Q: A glycine, with no side chain, leaves an opening among the greasy residues of one helix in this target, a LuxR family two-component transcriptional regulator. What does a 78-residue minibinder need there?

Target: MSVRVLLVDDQPLMLVGLGILIGDTDDLEVVGQAGDGREAVRLVRELRPDVVVMDIRMPGVDGIEATRQATAEPDPPRVLVLTTFDHDEYVYGALRAGASGFLLKSMALDAILEAIRVVAAGDALIAPSVTRRLIADFAGTSGPAAPEPDAGPGPDAGPAADSSPIAGITDREREVLALVGQGLSNTEIAERLVISAATAKTHVARLFAKLEARDRVHLAITAFETGLVPRRR

Starting binder: SRIDLVWGLFVHVAEGGPEGERKREEIIERLIENPEHLFSPGALRFAQAVIDYLREQGEEEMADTLQDLYEYAKREMQ

In silico complex, binder last:
């Protein structure tokens, strides 16, 4: 059975190019195209695609809001965001809205096809190189670094357990979550912490359960939001 | 992919400044050196759409260059 793909972009040439790319495959099928976010949400409801490839810069209902509405549907599609490299704030918003991953429009087209397949198969992971690139760019350009814990008057430290999504994780899980936020794979985490790959996988699985994260991208978002990821130098 | 270079050209057309311009020129040079990237019906259809887009944006020299490559590729595929 073919993976059913909805394409969403306000640039007609993007729709043509993605349509040609997907049309050359045996396992992916374009089932619809939308030029704006409102149309995208309507077609999600009508066509029930497996994957939505979503541009976030569109007039009207923007791609972030369209992503939020699409992922709020019963049995929702997976949403894969496309963006230009100058719009990291929009990409972060779309991931918080429920997107399963992202690609840069300038990346190799084979990476686009593979990302669609990975997301459609129900994997929680986008390719590590793509995830690492997003996290690196986001950490270098988006939010303030958390104050160092030893710096004294940091209001984000420990006193607000109910407001901290990571209050229930162990110190080891915190270390693992920070490395997930830096874009490391389970193998790289194992190497960094000098533990087995199986042990690293177990820590990540416990983080998924404890933090109720949909996928590895959402673990990374949690690491950023709780200040565990150091600023990029 | 067969349309990677033409896709890259489209993506960088909107970029101003020296970096976007450099990337577009680099891609054109790669297409001139490796015209086989245009040797498929899909690549030619997309290249034609990109040529039309470039002309709408006022990028006539680049459009002319891609048009020449398009005609060369079309002849080689016959």
């Amino acid at each position: 059975m073919s993976v059913r793909v909805l394409l969403v972009d306000d640039q007609p040439l993007m729709l043509v190019g993605l349509g040609i790319l997907i049309g050359d495959t045996d396992d992916l099928e374009v089932v619809g195209q939308a030029g704006d976010g409102r149309e995208a949400v309507r077609l999600v409801r009508e066509l029930r695609p497996d994957v939505v490839v979503m541009d976030i810069r569109m007039p009207g209902v923007d791609g972030i809001e369209a992503t939020r509405q699409a992922t709020a549907e019963p049995d929702p599609p997976r949403v894969l965001v496309l963006t230009t490299f100058d719009h990291d704030e929009y990409v972060y918003g779309a991931l918080r809205a429920g997107a399963s991953g992202f690609l840069l429009k300038s990346m190799a087209l084979d990476a686009i096809l593979e990302a669609i397949r990975v997301v459609a198969a129900g994997d929680a992971l986008i390719a590590p190189s793509v995830t690492r690139r997003l996290i690196a760019d986001f950490a270098g350009t988006s939010g303030p670094a958390a104050p160092e814990p030893d710096a004294g008057p940091g209001p984000d430290a420990g006193p607000a357990a109910d407001s901290s999504p990571i209050a229930g994780i162990t110190d080891r899980e915190r270390e693992v979550l920070a490395l997930v936020g830096q874009g490391l794979s389970n193998t790289e985490i194992a190497e960094r912490l000098v533990i087995s790959a199986a042990t690293a996988k177990t820590h990540v699985a416990r983080l998924f359960a404890k933090l109720e994260a949909r996928d590895r991208v959402h673990l990374a978002i949690t690491a950023f939001e709780t200040g565990l990821v150091p600023r990029r130098r | 992919s067969r349309i990677d270079l033409v896709w890259g050209l489209f993506v960088h057309v909107a970029e101003g400044g020296p970096e976007g311009e450099r990337k577009r020129e680099e891609i054109i040079e790669r297409l001139i050196e490796n015209p086989e990237h245009l040797f498929s019906p899909g690549a030619l259809r997309f290249a034609q759409a990109v040529i039309d887009y470039l002309r709408e944006q006022g990028e006539e020299e680049m459009a002319d260059t891609l048009q020449d490559l398009y005609e060369y590729a079309k002849r080689e595929m016959q």

A: Predictions can suggest an answer. Every structure and binding effect here is computed, not measured.

Q: The first round is V11R. Sum up its predicted effect on binding.

A: A steep decline. Binder V11, in helix 1, rests against target K105 and S106, whereas the arginine variant cannot be placed reliably. A long, positive side chain may be unwelcome beside that lysine.

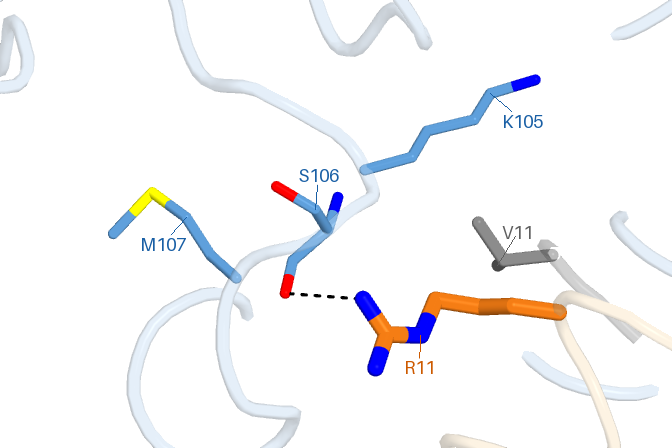
V11R near target K105, S106 and M107, with the old side chain gray, the new one orange and target residues blue. In every panel, a dashed line is a polar contact in that particular model; the text goes by what most predictions agree on, which may be fewer bonds.

Q: Back on the starting design, does W7T weaken or strengthen binding?

A: It greatly weakens predicted binding. Binder W7, in helix 1, covers target M14, G17, L18 and L109 and hydrogen-bonds to the K105 backbone. Threonine yields no dependable pose, probably because it is too short to span that surface.

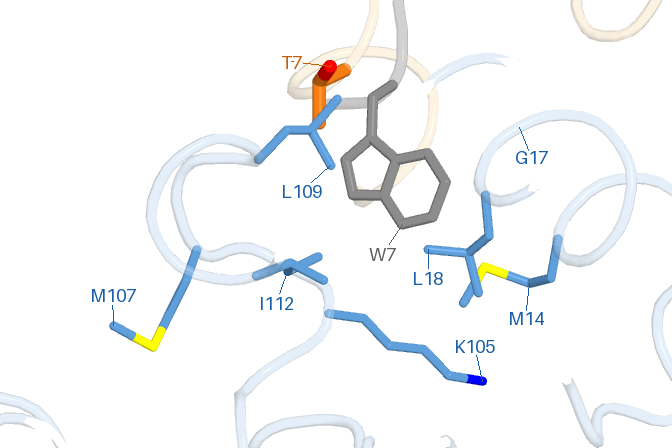
W7T laid onto the earlier design's pose, near target M14, G17, K105 and L109.

Q: Is G42R tighter or looser than the start?

A: Tighter, as modelled. Binder G42, in helix 3, only grazes target I20, while arginine reaches the negatively charged target D24 and forms a salt bridge. This becomes the best design so far.

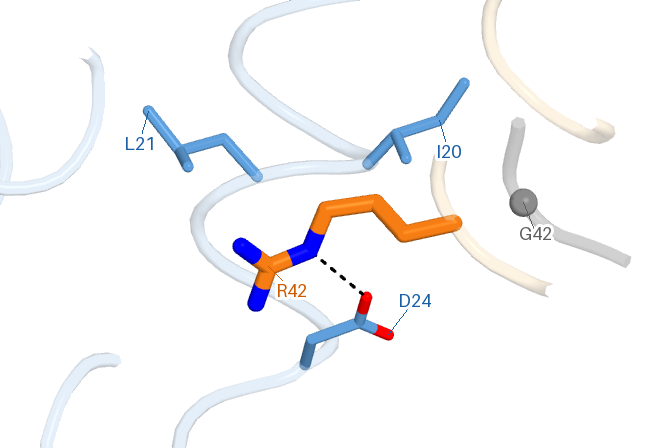
G42R with target I20, L21 and D24.

Q: With that carried forward, does W7F make a weaker binder?

A: Yes, it is predicted to be weaker, so tryptophan stays. Phenylalanine still meets target L109 and I112 but loses M14, G17, L18 and the bond to the K105 backbone. Its ring lacks a hydrogen-bond donor, which may explain the cost.

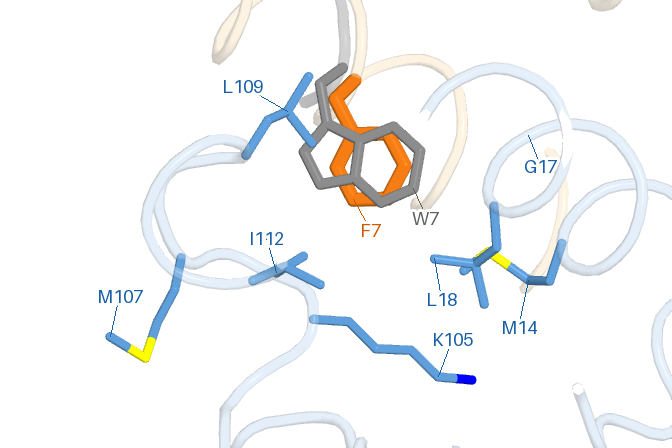
W7F with target M14, G17, K105, L109 and I112.

Q: Might I3M bind more poorly?

A: No, similar binding is expected. Either greasy side chain in this binder loop touches target L109. Binder D4 loses its hydrogen bond to that residue's backbone, with no evident net penalty. Isoleucine stays.

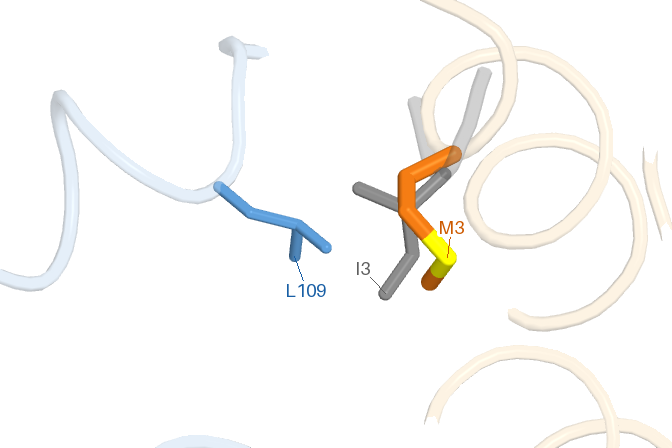
I3M beside target L109.

Q: Could R45Y cost the binder some grip?

A: Yes, the modelled grip loosens sharply. Binder R45, in helix 3, lies against target I20 and pairs with target D24. Tyrosine preserves the packing but not the salt bridge, suggesting that this charge matters even with binder R42 nearby.

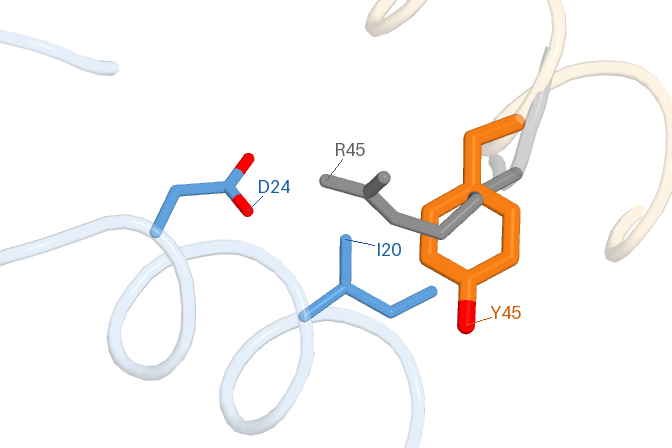
R45Y with target I20 and D24.

Q: Describe the predicted consequence of Y53V.

A: Decline. Both residues contact target L13 from binder helix 3, so no lost partner explains it. The smaller valine may cover that leucine less fully than a ring does.

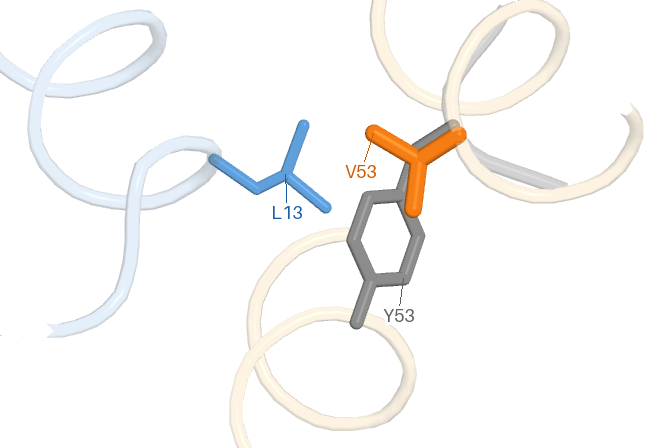
Y53V beside target L13.

Q: Does P35Y strengthen or weaken binding?

A: It weakens computed binding. Neither residue makes lasting contact with the target, leaving the cause unclear. Proline's rigidity might help shape this binder loop.

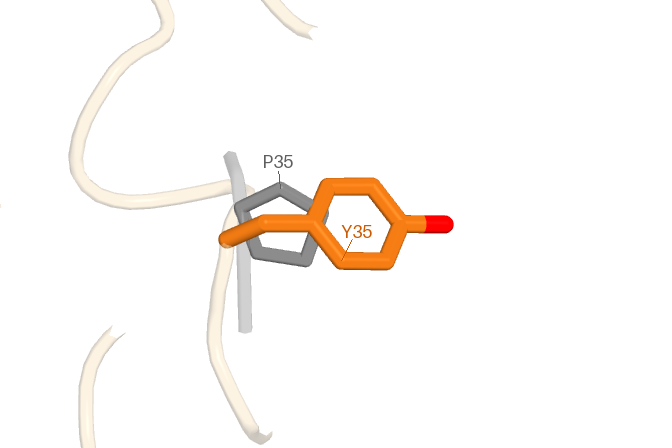
P35Y, with no target residue close enough to draw.

Q: Is W7I tighter or looser than the best design so far?

A: Far looser, by prediction. Tryptophan's broad packing and its bond to the target K105 backbone give way to an uncertain pose. Isoleucine is greasy too, so hydrophobicity alone seems insufficient. G42R remains the only replacement kept.

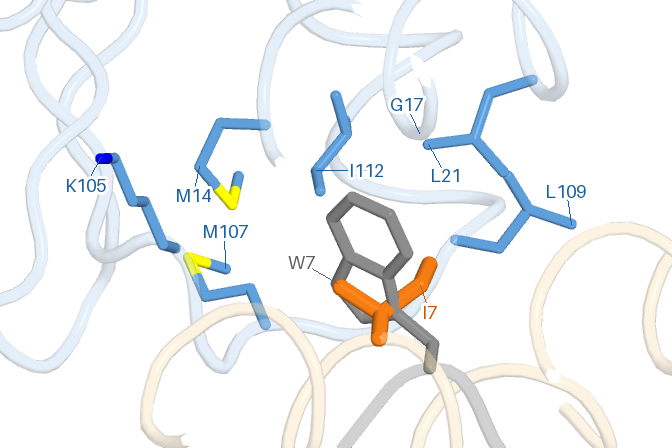
W7I with target M14, G17, K105 and L109.

Q: Would V50I make this a weaker binder?

A: No, it is predicted to be stronger. Both residues, in binder helix 3, only brush target L13, so the contacts do not explain the gain. The extra carbon might improve packing within the binder. G42R/V50I is now the best design so far.

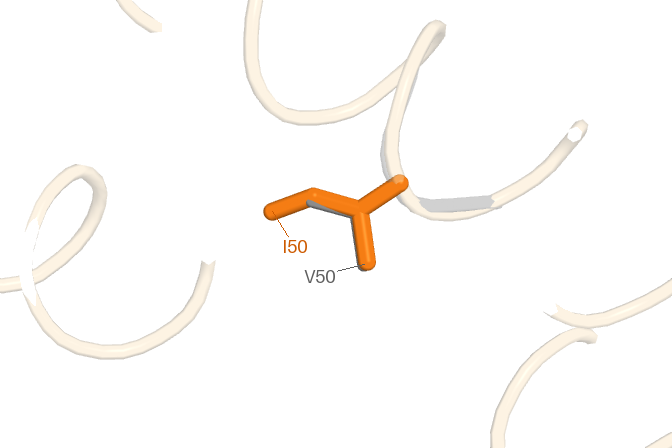
V50I, with no target residue near enough to show.

Q: On that background, might I3M bind more poorly?

A: No, expected binding is again similar. Methionine maintains the contact with target L109, although hydrogen bonds disappear between binder D4 and the target L109 backbone, and between the binder A14 backbone and target Q11. It is not carried forward.

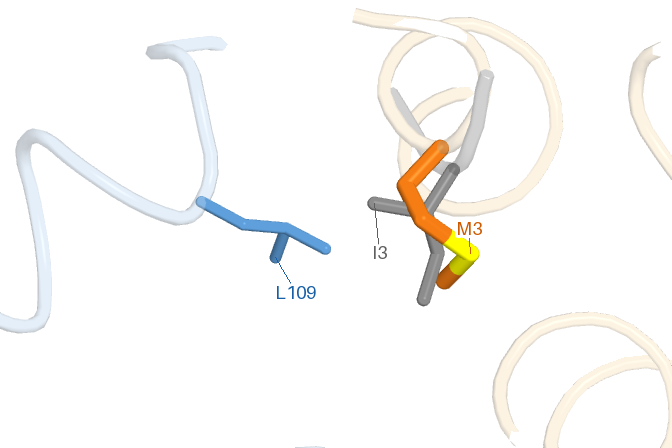
I3M next to target L109.

Q: Could Y53F loosen the grip?

A: No, the computed grip stays about the same. Phenylalanine leans on target L13 as tyrosine does. Taken with valine's decline, this suggests the ring matters more than the hydroxyl. Tyrosine is retained.

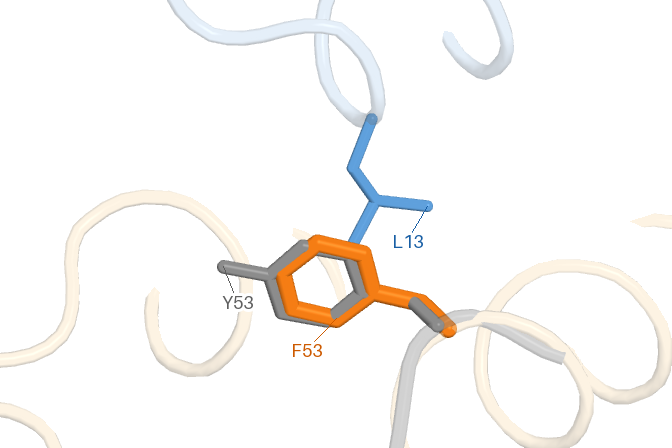
Y53F beside target L13.

Q: Briefly, what is the predicted consequence of F10L?

A: A large improvement. From binder helix 1, leucine meets target L13, M14 and G17, just as phenylalanine does, and binder V11 gains contact with target M14. The smaller side chain may let the helix settle more snugly. G42R/V50I/F10L becomes the best design so far.

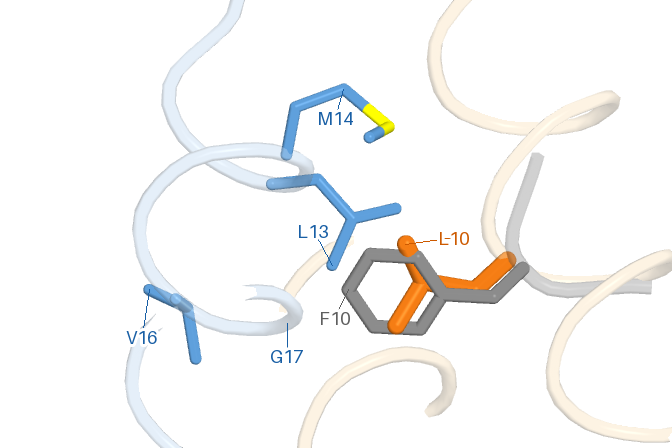
F10L with target L13, M14, V16 and G17.

Q: Does S40T weaken or strengthen binding?

A: Neither; predicted binding is roughly steady. Neither small polar residue consistently reaches the target from this binder loop, which probably makes the added methyl group unimportant. Serine stays.

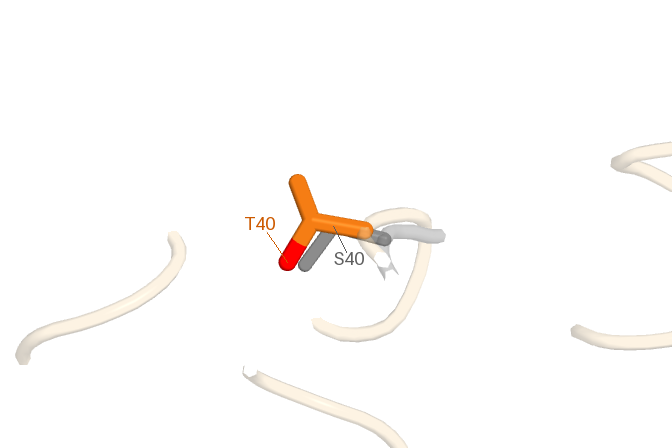
S40T, with no target residue close enough to appear.

Q: Is W7Y a tighter or a looser binder?

A: Neither; modelled affinity about matches the best design so far, which keeps tryptophan. Tyrosine gives up target M14, G17 and L18 but retains L109, I112 and the hydrogen bond to the K105 backbone. Phenylalanine has the same packing partners without that bond and fares worse than tryptophan. That points to the bond's importance, although the backgrounds differ.

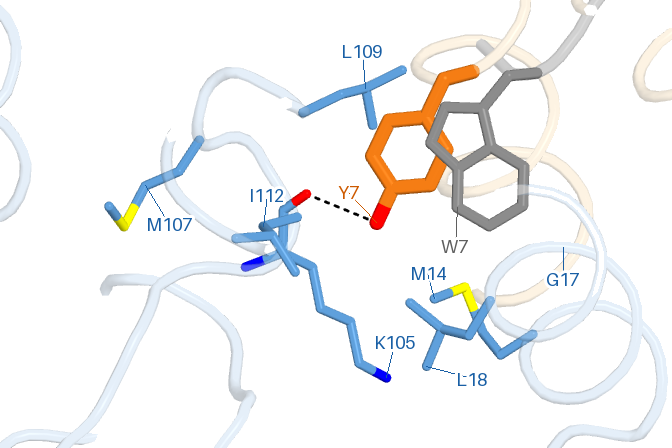
W7Y with target M14, G17, L18, K105, L109 and I112.

Q: Which design comes out best overall?

A: F10L/G42R/V50I, predicted to bind far better than the start, with a confidently modelled interface.

Its sequence: SRIDLVWGLLVHVAEGGPEGERKREEIIERLIENPEHLFSPRALRFAQAIIDYLREQGEEEMADTLQDLYEYAKREMQ

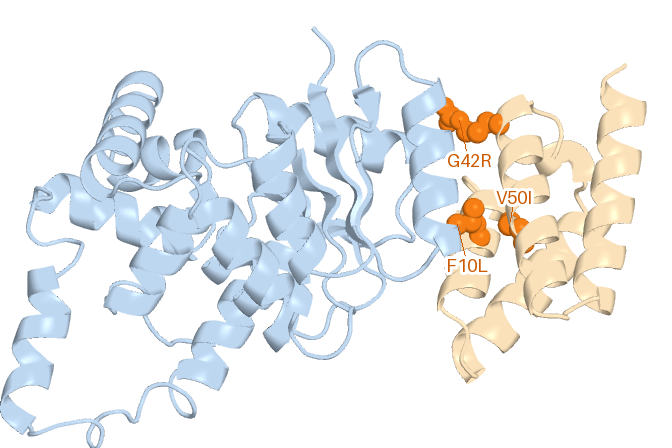
The whole final complex, with the target pale blue, the binder pale orange and the side chains of F10L/G42R/V50I as orange spheres.

Q: What does this target want from a binder?

A: The predictions favor hydrophobic cover around target G17, with polar anchors at the edges. In binder helix 1, position 7 does best with an aromatic side chain that can donate a hydrogen bond to the target K105 backbone, meaning tryptophan or tyrosine. Position 10 prefers leucine to phenylalanine, and position 11 suits a compact valine.

In binder helix 3, they favor arginines at 42 and 45 facing target D24, isoleucine at 50, and an aromatic ring at 53 against target L13. The final model also pairs binder E15 with target R57, though no round tests that salt bridge.

Binder positions 3 and 40 tolerate the conservative replacements tried. The predictions argue against threonine, isoleucine or phenylalanine at 7, arginine at 11, tyrosine at 35 or 45, and valine at 53.